# A nanobody against a MoaD/ThiS family protein

The surface covered by this nanobody runs from a short helix near the target's N-terminus, across neighbouring strands, to a glycine-rich tail bearing two tryptophans. The target is a MoaD/ThiS family protein from unclassified Anaerolineae. All structures and outcomes here are computed, and none is measured.

Target: MNVNFYATLRLITGKKTVSLDHLPDGVTVREVLEECFKLYPALRAELMKNDQEMLGHVHFFVNGRDVPYLPDVLETRISRSDKLDVFPAVGGGSGWGNGW

Starting nanobody: QVQLQESGGGLVQAGGSLRLSCAASGNLSGVIAMGWYRQAPGKERELVAGIASNGRTIYADSVKGRFTISRDNAKNTVYLQMNSLKPEDTAVYYCAVLKELRDNPFDTDDYWGQGTQVTVSS

Predicted complex (target, then binder):
Amino acid sequence: MNVNFYATLRLITGKKTVSLDHLPDGVTVREVLEECFKLYPALRAELMKNDQEMLGHVHFFVNGRDVPYLPDVLETRISRSDKLDVFPAVGGGSGWGNGW
Amino acid sequence: QVQLQESGGGLVQAGGSLRLSCAASGNLSGVIAMGWYRQAPGKERELVAGIASNGRTIYADSVKGRFTISRDNAKNTVYLQMNSLKPEDTAVYYCAVLKELRDNPFDTDDYWGQGTQVTVSS
């Protein structure tokens, strides 16, 4: 399955899409996140408030639906064909212009 | 649209230091982060250190405490100070710039340097 990362999360992953092709259908969002954290440990601090919940304003979308607002939250089950998009707590709109 | 010039690589003995530089030129509007990556033979490219537009820095665990990323705004240049170098730090080091798209601020154009070789002998 593929997980897409946006904005400054791409600094950590070095690419937009991370492939987790070894994960079966029916894994939870939590299991997907833990696999991502194994590959990119610095992601954890950007996405998680604690072991139980994501940081406020972080978005994990499953087919465009935001996980914190789903009934099962991190226990939401995912199919290998689902579109997974992850955004950091601070959006990409920065004022980094000339003269940094 | 963005050009990156890396410098400062070379051969150094274990325990030594090097300072890498990455000078950015071109249209820097919308840059949200800059980072150093490395790729050793037979391994995937990995983040070494990054600095975001808000000043937050991120380091790989393997370099934490030994490497320092910094920025000189006047020169549009980012530095990687590498101290206490080990043979396992041997890699091609790449500078990268993440620049948000004008039409979609959550998506980015990524710009990469050509890389500079760092070789640490035992």

Numbering is sequential along each chain. Every step mutates the nanobody and is compared with the template, the best design so far.

## 1. Gly50Tyr + Phe106Tyr

Gly50 in CDR2 grazes target Leu11. Phe106 in CDR3 rests on target Tyr6 and Phe87 and forms a backbone hydrogen bond with target Ala7. The variant is predicted to bind worse and has no reliable pose. A ring at position 50 may crowd the helix, though the two mutations cannot be separated.

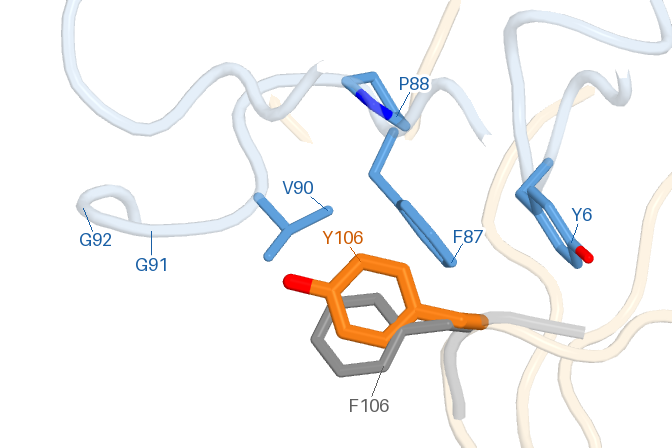
Phe106Tyr near target Tyr6, Phe87 and Pro88, with the old side chain gray, the new one orange and target residues blue. Each close-up shows one of several predicted models, with close polar atoms joined by dashes; only those that persist from model to model count as bonds in the text.

## 2. Arg56Phe

Arg56 in CDR2 forms a salt bridge with target Glu46. With phenylalanine here, the nanobody is predicted to bind worse, and its placement is uncertain. A neutral ring cannot pair with a carboxylate, so the lost charge is a likely cause.

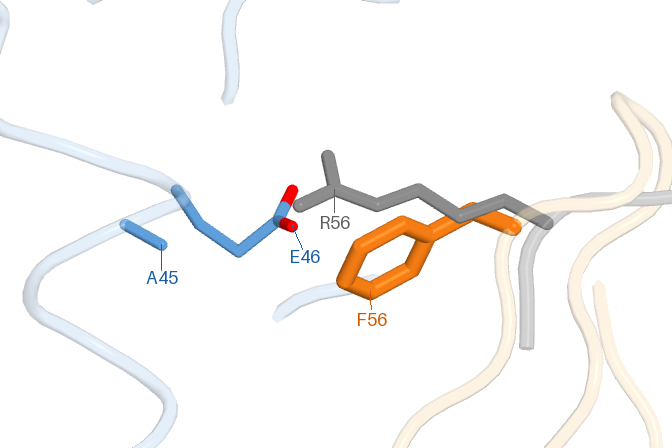
Arg56Phe beside target Ala45 and Glu46.

## 3. Met34Arg

Met34 in CDR1 lies against target Trp100. The mutant is predicted to bind better and becomes the template. Arg34 still touches Trp100, perhaps suiting the ring through a cation–π interaction, but the pose also shifts. Binder Ser53 reaches target Trp100 and binder Pro105 reaches target Phe87, while binder Asp107 loses its salt bridge to target Arg10. The gain may come from this rearrangement.

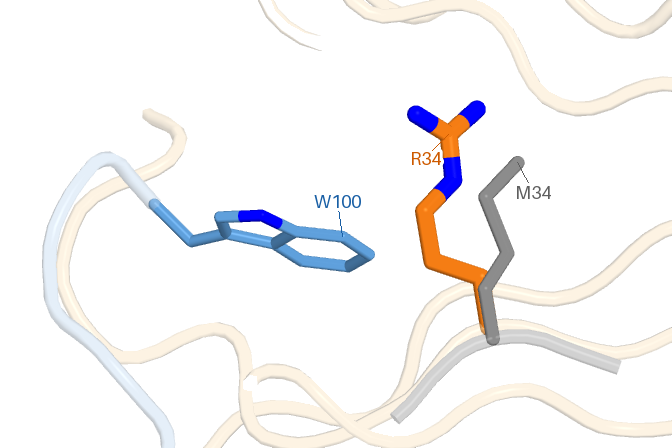
Met34Arg beside target Trp100.

## 4. Ile58Val + Leu98Gln + Phe106Tyr

Ile58 contacts target Ile12, Leu98 covers target Arg10 and Leu11, and Phe106 meets target Tyr6 and Phe87. This combination is predicted to bind far worse, with no dependable pose. Shrinking one hydrophobic contact and making the others more polar may be too much at once.

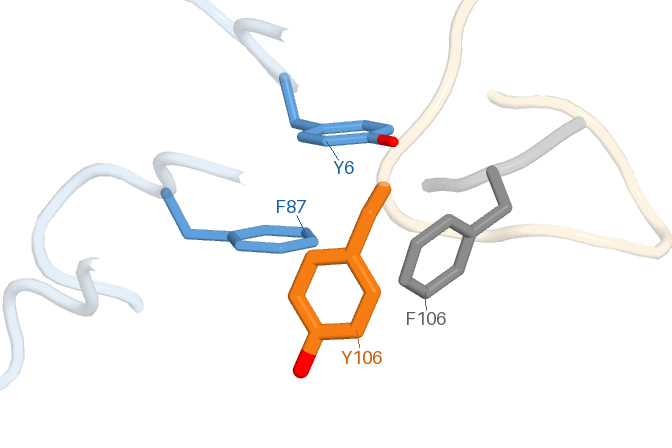
Phe106Tyr near target Tyr6 and Phe87, with the designs superimposed.

## 5. Ile32Leu + Arg56Gln + Leu98Phe

Ile32 touches target Ala7 and Trp96, Arg56 pairs with target Glu46, and Leu98 lies over target Arg10 and Leu11. The variant is predicted to bind far worse. Its pose is too uncertain to read, but glutamine cannot form the salt bridge, and the reshaped hydrophobic side chains may fit poorly.

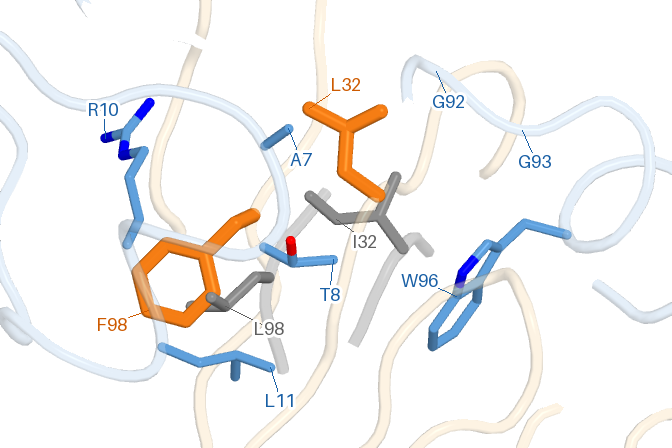
Ile32Leu and Leu98Phe around target Ala7, Arg10, Leu11 and Trp96.

## 6. Ile32Val + Arg34Ile

Ile32 spans target Ala7 and Trp96, and Arg34 adjoins target Trp100. Together the mutations are predicted to bind worse. Val32 keeps only Ala7, while Ile34 touches both tryptophans. Since the same target residues remain covered, the contacts do not explain the decline.

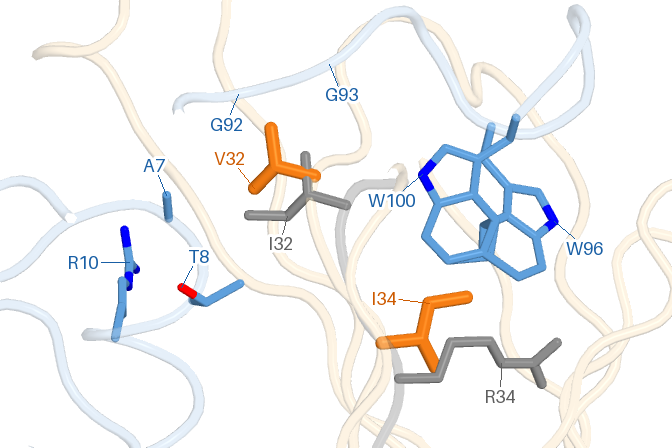
Ile32Val and Arg34Ile near target Ala7, Trp96 and Trp100.

## 7. Ala52Tyr + Glu100Gln + Phe106Trp

Ala52 only brushes target Thr8 and Trp96, and binder Glu100 does the same to target Ala7 and Arg10. Phe106 sits on target Tyr6 and Phe87. The new design is predicted to bind better, so all three mutations carry forward.

Tyr52 settles against target Thr8 and Leu11. Trp106 extends the aromatic contact to target Pro88 and Val90 and bonds to the Ala7 backbone. Gln100 has no lasting contact, and binder Asp107 regains target Arg10. The larger rings plausibly cover more nonpolar surface, although neither is tested alone.

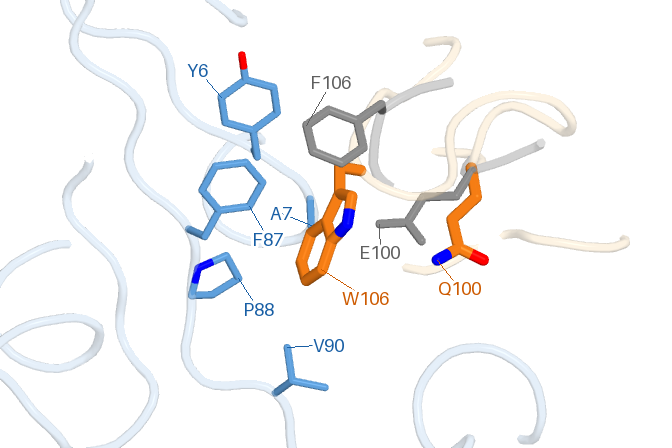
Phe106Trp and Glu100Gln near target Tyr6, Ala7, Phe87, Pro88 and Val90, with the designs superimposed.

## 8. Arg34Met + Tyr52Leu + Trp106Asp

Arg34 contacts target Trp100, Tyr52 covers target Thr8 and Leu11, and Trp106 spreads over target Tyr6, Phe87, Pro88 and Val90. The result is predicted to bind far worse. Met34 retains Trp100, but Leu52 loses Leu11, and Asp106 loses Pro88, Val90 and the backbone bond to Ala7. Removing both rings and placing a charge on a nonpolar patch probably accounts for the drop.

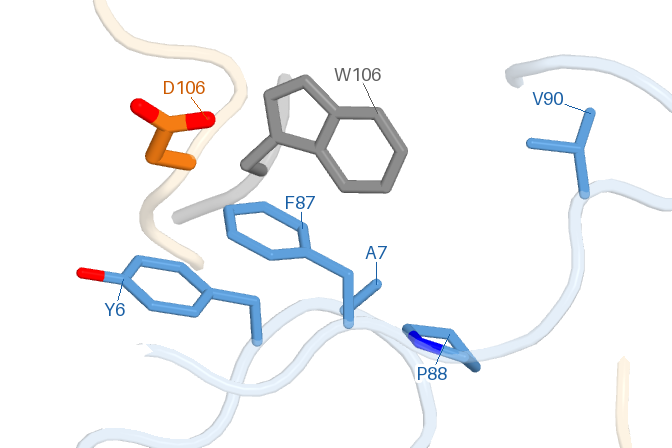
Trp106Asp against target Tyr6, Ala7, Phe87, Pro88 and Val90.

## 9. Ile58Val + Asp107Leu

Ile58 rests on target Leu11 and Ile12, and Asp107 pairs with target Arg10. Predicted binding is about the same, and the template stays. Val58 merely skims target Ala42, while Leu107 trades the salt bridge for contact with target Tyr6. Binder Tyr52 gains a hydrogen bond to the target Thr8 backbone. Gains and losses may cancel.

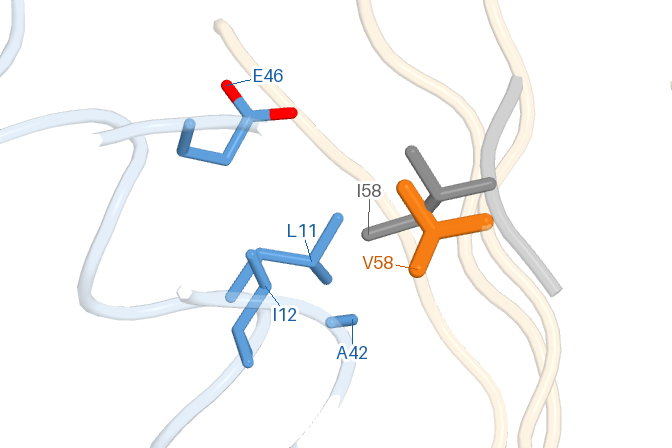
Ile58Val among target Leu11, Ile12, Ala42 and Glu46.

## 10. Val31Ile

Val31 in CDR1 touches target Trp100 and hydrogen-bonds to it through the binder backbone. Isoleucine leaves predicted binding essentially unchanged and is not kept. Ile31 hardly reaches Trp100, which suggests that this contact contributes little.

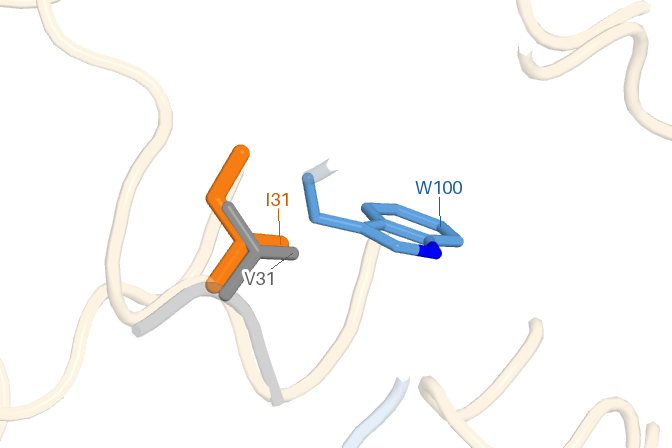
Val31Ile beside target Trp100.

## 11. Val31Ser + Gly50Arg + Thr108Ser

Val31 meets target Trp100, Gly50 sits just off target Leu11, and Thr108 hydrogen-bonds to target Arg10. This variant is predicted to bind far worse, and no credible pose emerges. As in step 1, a large side chain replaces Gly50, making crowding near Leu11 a reasonable suspect.

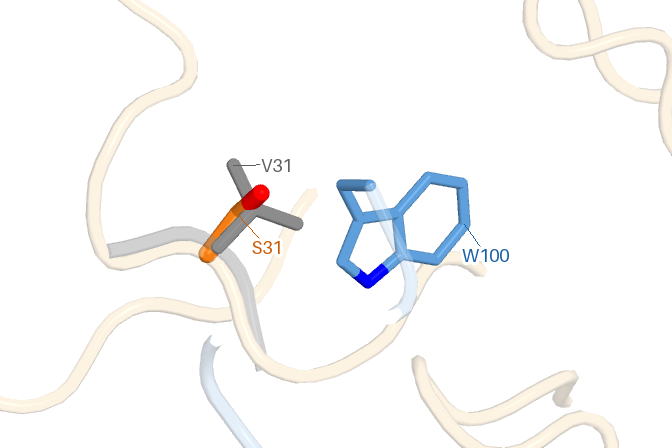
Val31Ser near target Trp100, with the designs superimposed.

## 12. Ser53Arg + Arg56Ile + Thr108Ser

Ser53 bonds to the target Gly95 backbone and touches target Trp100. Arg56 pairs with target Glu46, and Thr108 bonds to target Arg10. With these mutations, the nanobody is predicted to bind worse. Arg53 lies along target Trp96, Gly99 and Trp100, and Ser108 still bonds to Arg10, but Ile56 has no stable partner. In line with step 2, the missing salt bridge probably outweighs the added tail contact.

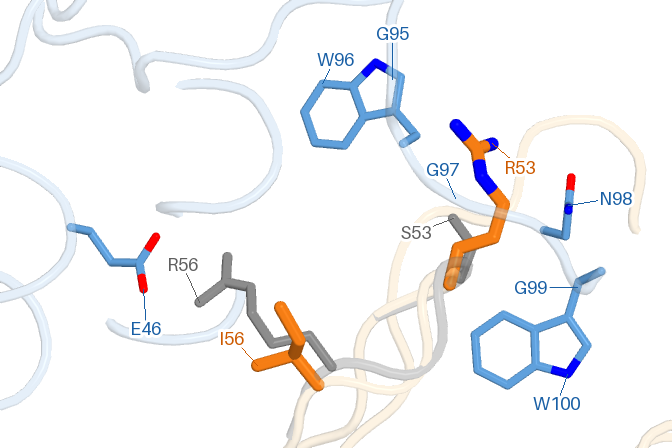
Ser53Arg and Arg56Ile near target Glu46, Trp96, Gly99 and Trp100.

## 13. Arg34Met + Leu101Ser

Arg34 lies against target Trp100, while Leu101 in CDR3 has no consistent target contact. The pair is predicted to bind better and enters the template. Met34 keeps Trp100, and Ser101 also stays clear of the target. Elsewhere, binder Tyr52 bonds to the target Thr8 backbone and binder Thr108 leans on target Arg10. Serine may favor a better loop shape, but the cause is unresolved. The arginine from step 3 appears dispensable in this background.

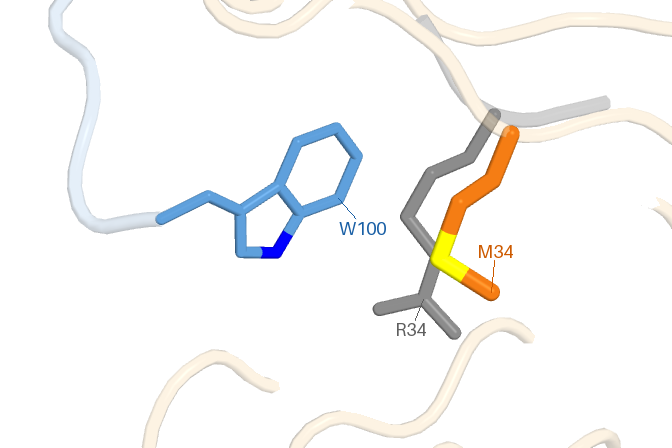
Arg34Met next to target Trp100.

## 14. Gly50Glu + Ser53Gly + Asn54Ser

Gly50 lies at the edge of target Leu11, Ser53 touches target Trp100, and Asn54 has no regular partner. The variant is predicted to bind far worse and cannot be placed reliably. Aromatic, positive and negative replacements of Gly50 have all accompanied a lost pose. This hints at a lack of room, though other mutations are present each time.

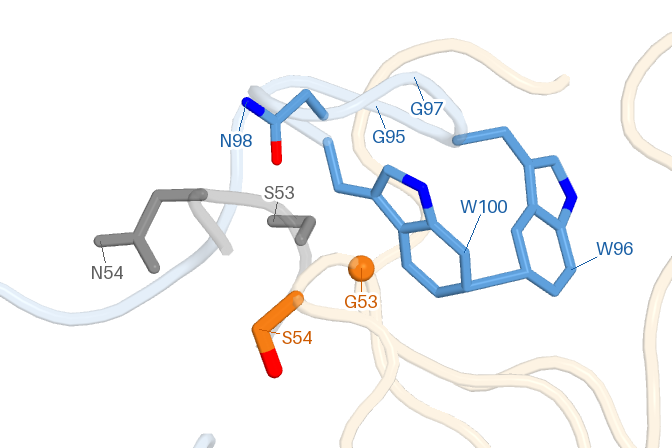
Ser53Gly and Asn54Ser near target Gly95, Trp96 and Trp100.

## 15. Ile58Trp

Ile58 contacts target Ile12 and Ala42. The tryptophan mutant is predicted to bind far worse. Trp58 keeps only Ala42, binder Tyr52 loses its bond to target Thr8, and binder Ser53 leaves target Trp100. The ring is probably too bulky here and disturbs CDR2.

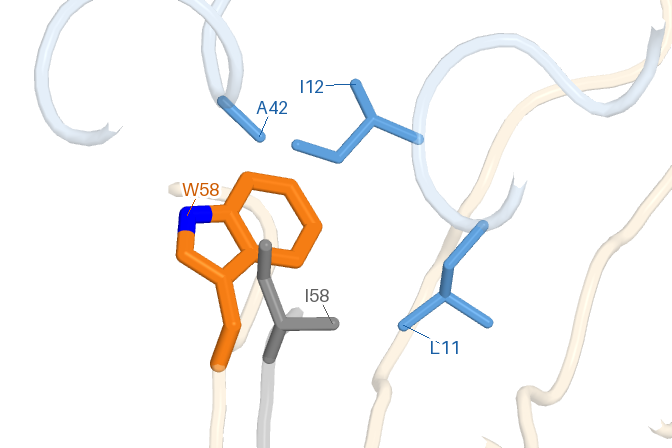
Ile58Trp among target Leu11, Ile12 and Ala42.

## 16. Leu28Tyr + Val31Leu + Ser53Asn

Leu28 has no persistent target contact, while Val31 and Ser53 both touch target Trp100. Predicted binding holds level, so the template is retained. Tyr28 reaches Trp100, Leu31 meets both target tryptophans, and Asn53 bonds to the backbone of target Ser94 and Gly95. Binder Glu44 pairs with target Lys15, but binder Ile32 loses target Ala7. Holding a presumably flexible tail may bring little net benefit.

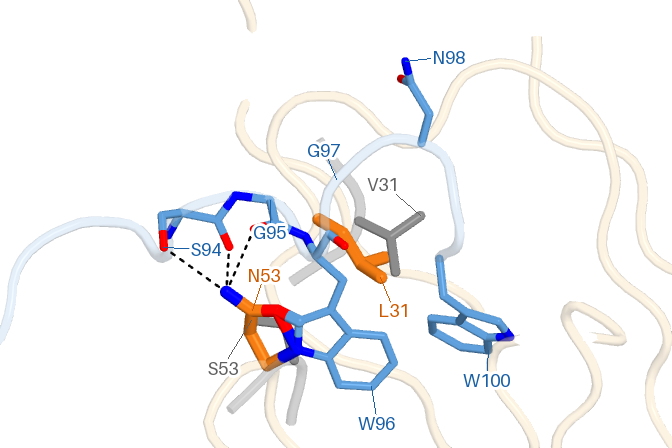
Ser53Asn and Val31Leu near target Ser94, Gly95, Trp96 and Trp100.

## 17. Asn54Leu

Asn54 in CDR2 makes no sustained contact with the target. The mutant is predicted to bind about as well as the template and is not adopted. Leu54 touches target Gly95, which probably offers too little surface to matter.

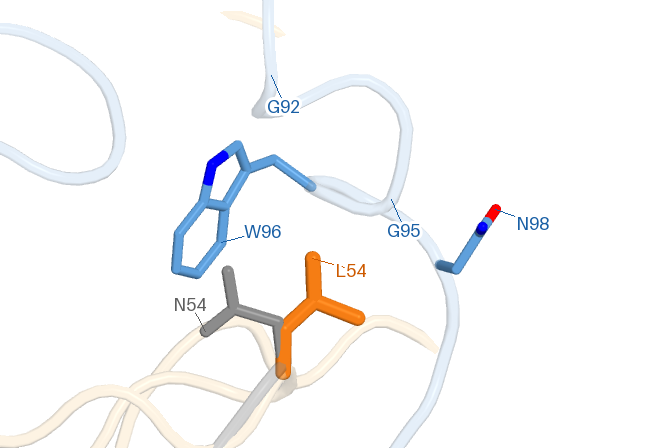
Asn54Leu near target Gly92, Gly95, Trp96 and Asn98.

## What this target wants

The best design comes from step 13 and differs from the start by Ala52Tyr + Glu100Gln + Leu101Ser + Phe106Trp. It is predicted to bind far better than the starting nanobody, with moderate confidence in the modelled interface.

Final nanobody: QVQLQESGGGLVQAGGSLRLSCAASGNLSGVIAMGWYRQAPGKERELVAGIYSNGRTIYADSVKGRFTISRDNAKNTVYLQMNSLKPEDTAVYYCAVLKQSRDNPWDTDDYWGQGTQVTVSS

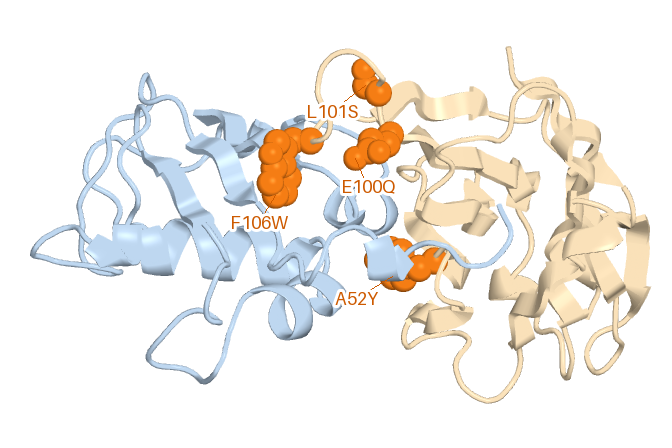
The final complex, with the target pale blue, the binder pale orange and side chains that differ from the start as orange spheres.

The predictions favor a nonpolar cradle for target Leu11, formed by binder Ala33, Tyr37, Leu47, Tyr52 and Leu98, with both tyrosines also bonding to the target backbone. They favor tryptophan at binder position 106, over target Tyr6, Phe87 and Pro88, though it and Tyr52 are supported only jointly. Binder Arg56 should stay opposite target Glu46, and position 58 suits a compact aliphatic side chain. Binder Asp107 and Thr108 engage target Arg10, but that salt bridge appears replaceable.

The predictions argue against removing the charge at binder position 56 or adding bulk at 58. On evidence from combined mutations, they also disfavor large side chains at 50 and aspartate or tyrosine at 106. Binder Met34 and its neighbours hold target Trp100, yet extra contacts along the tail bring no clear predicted gain.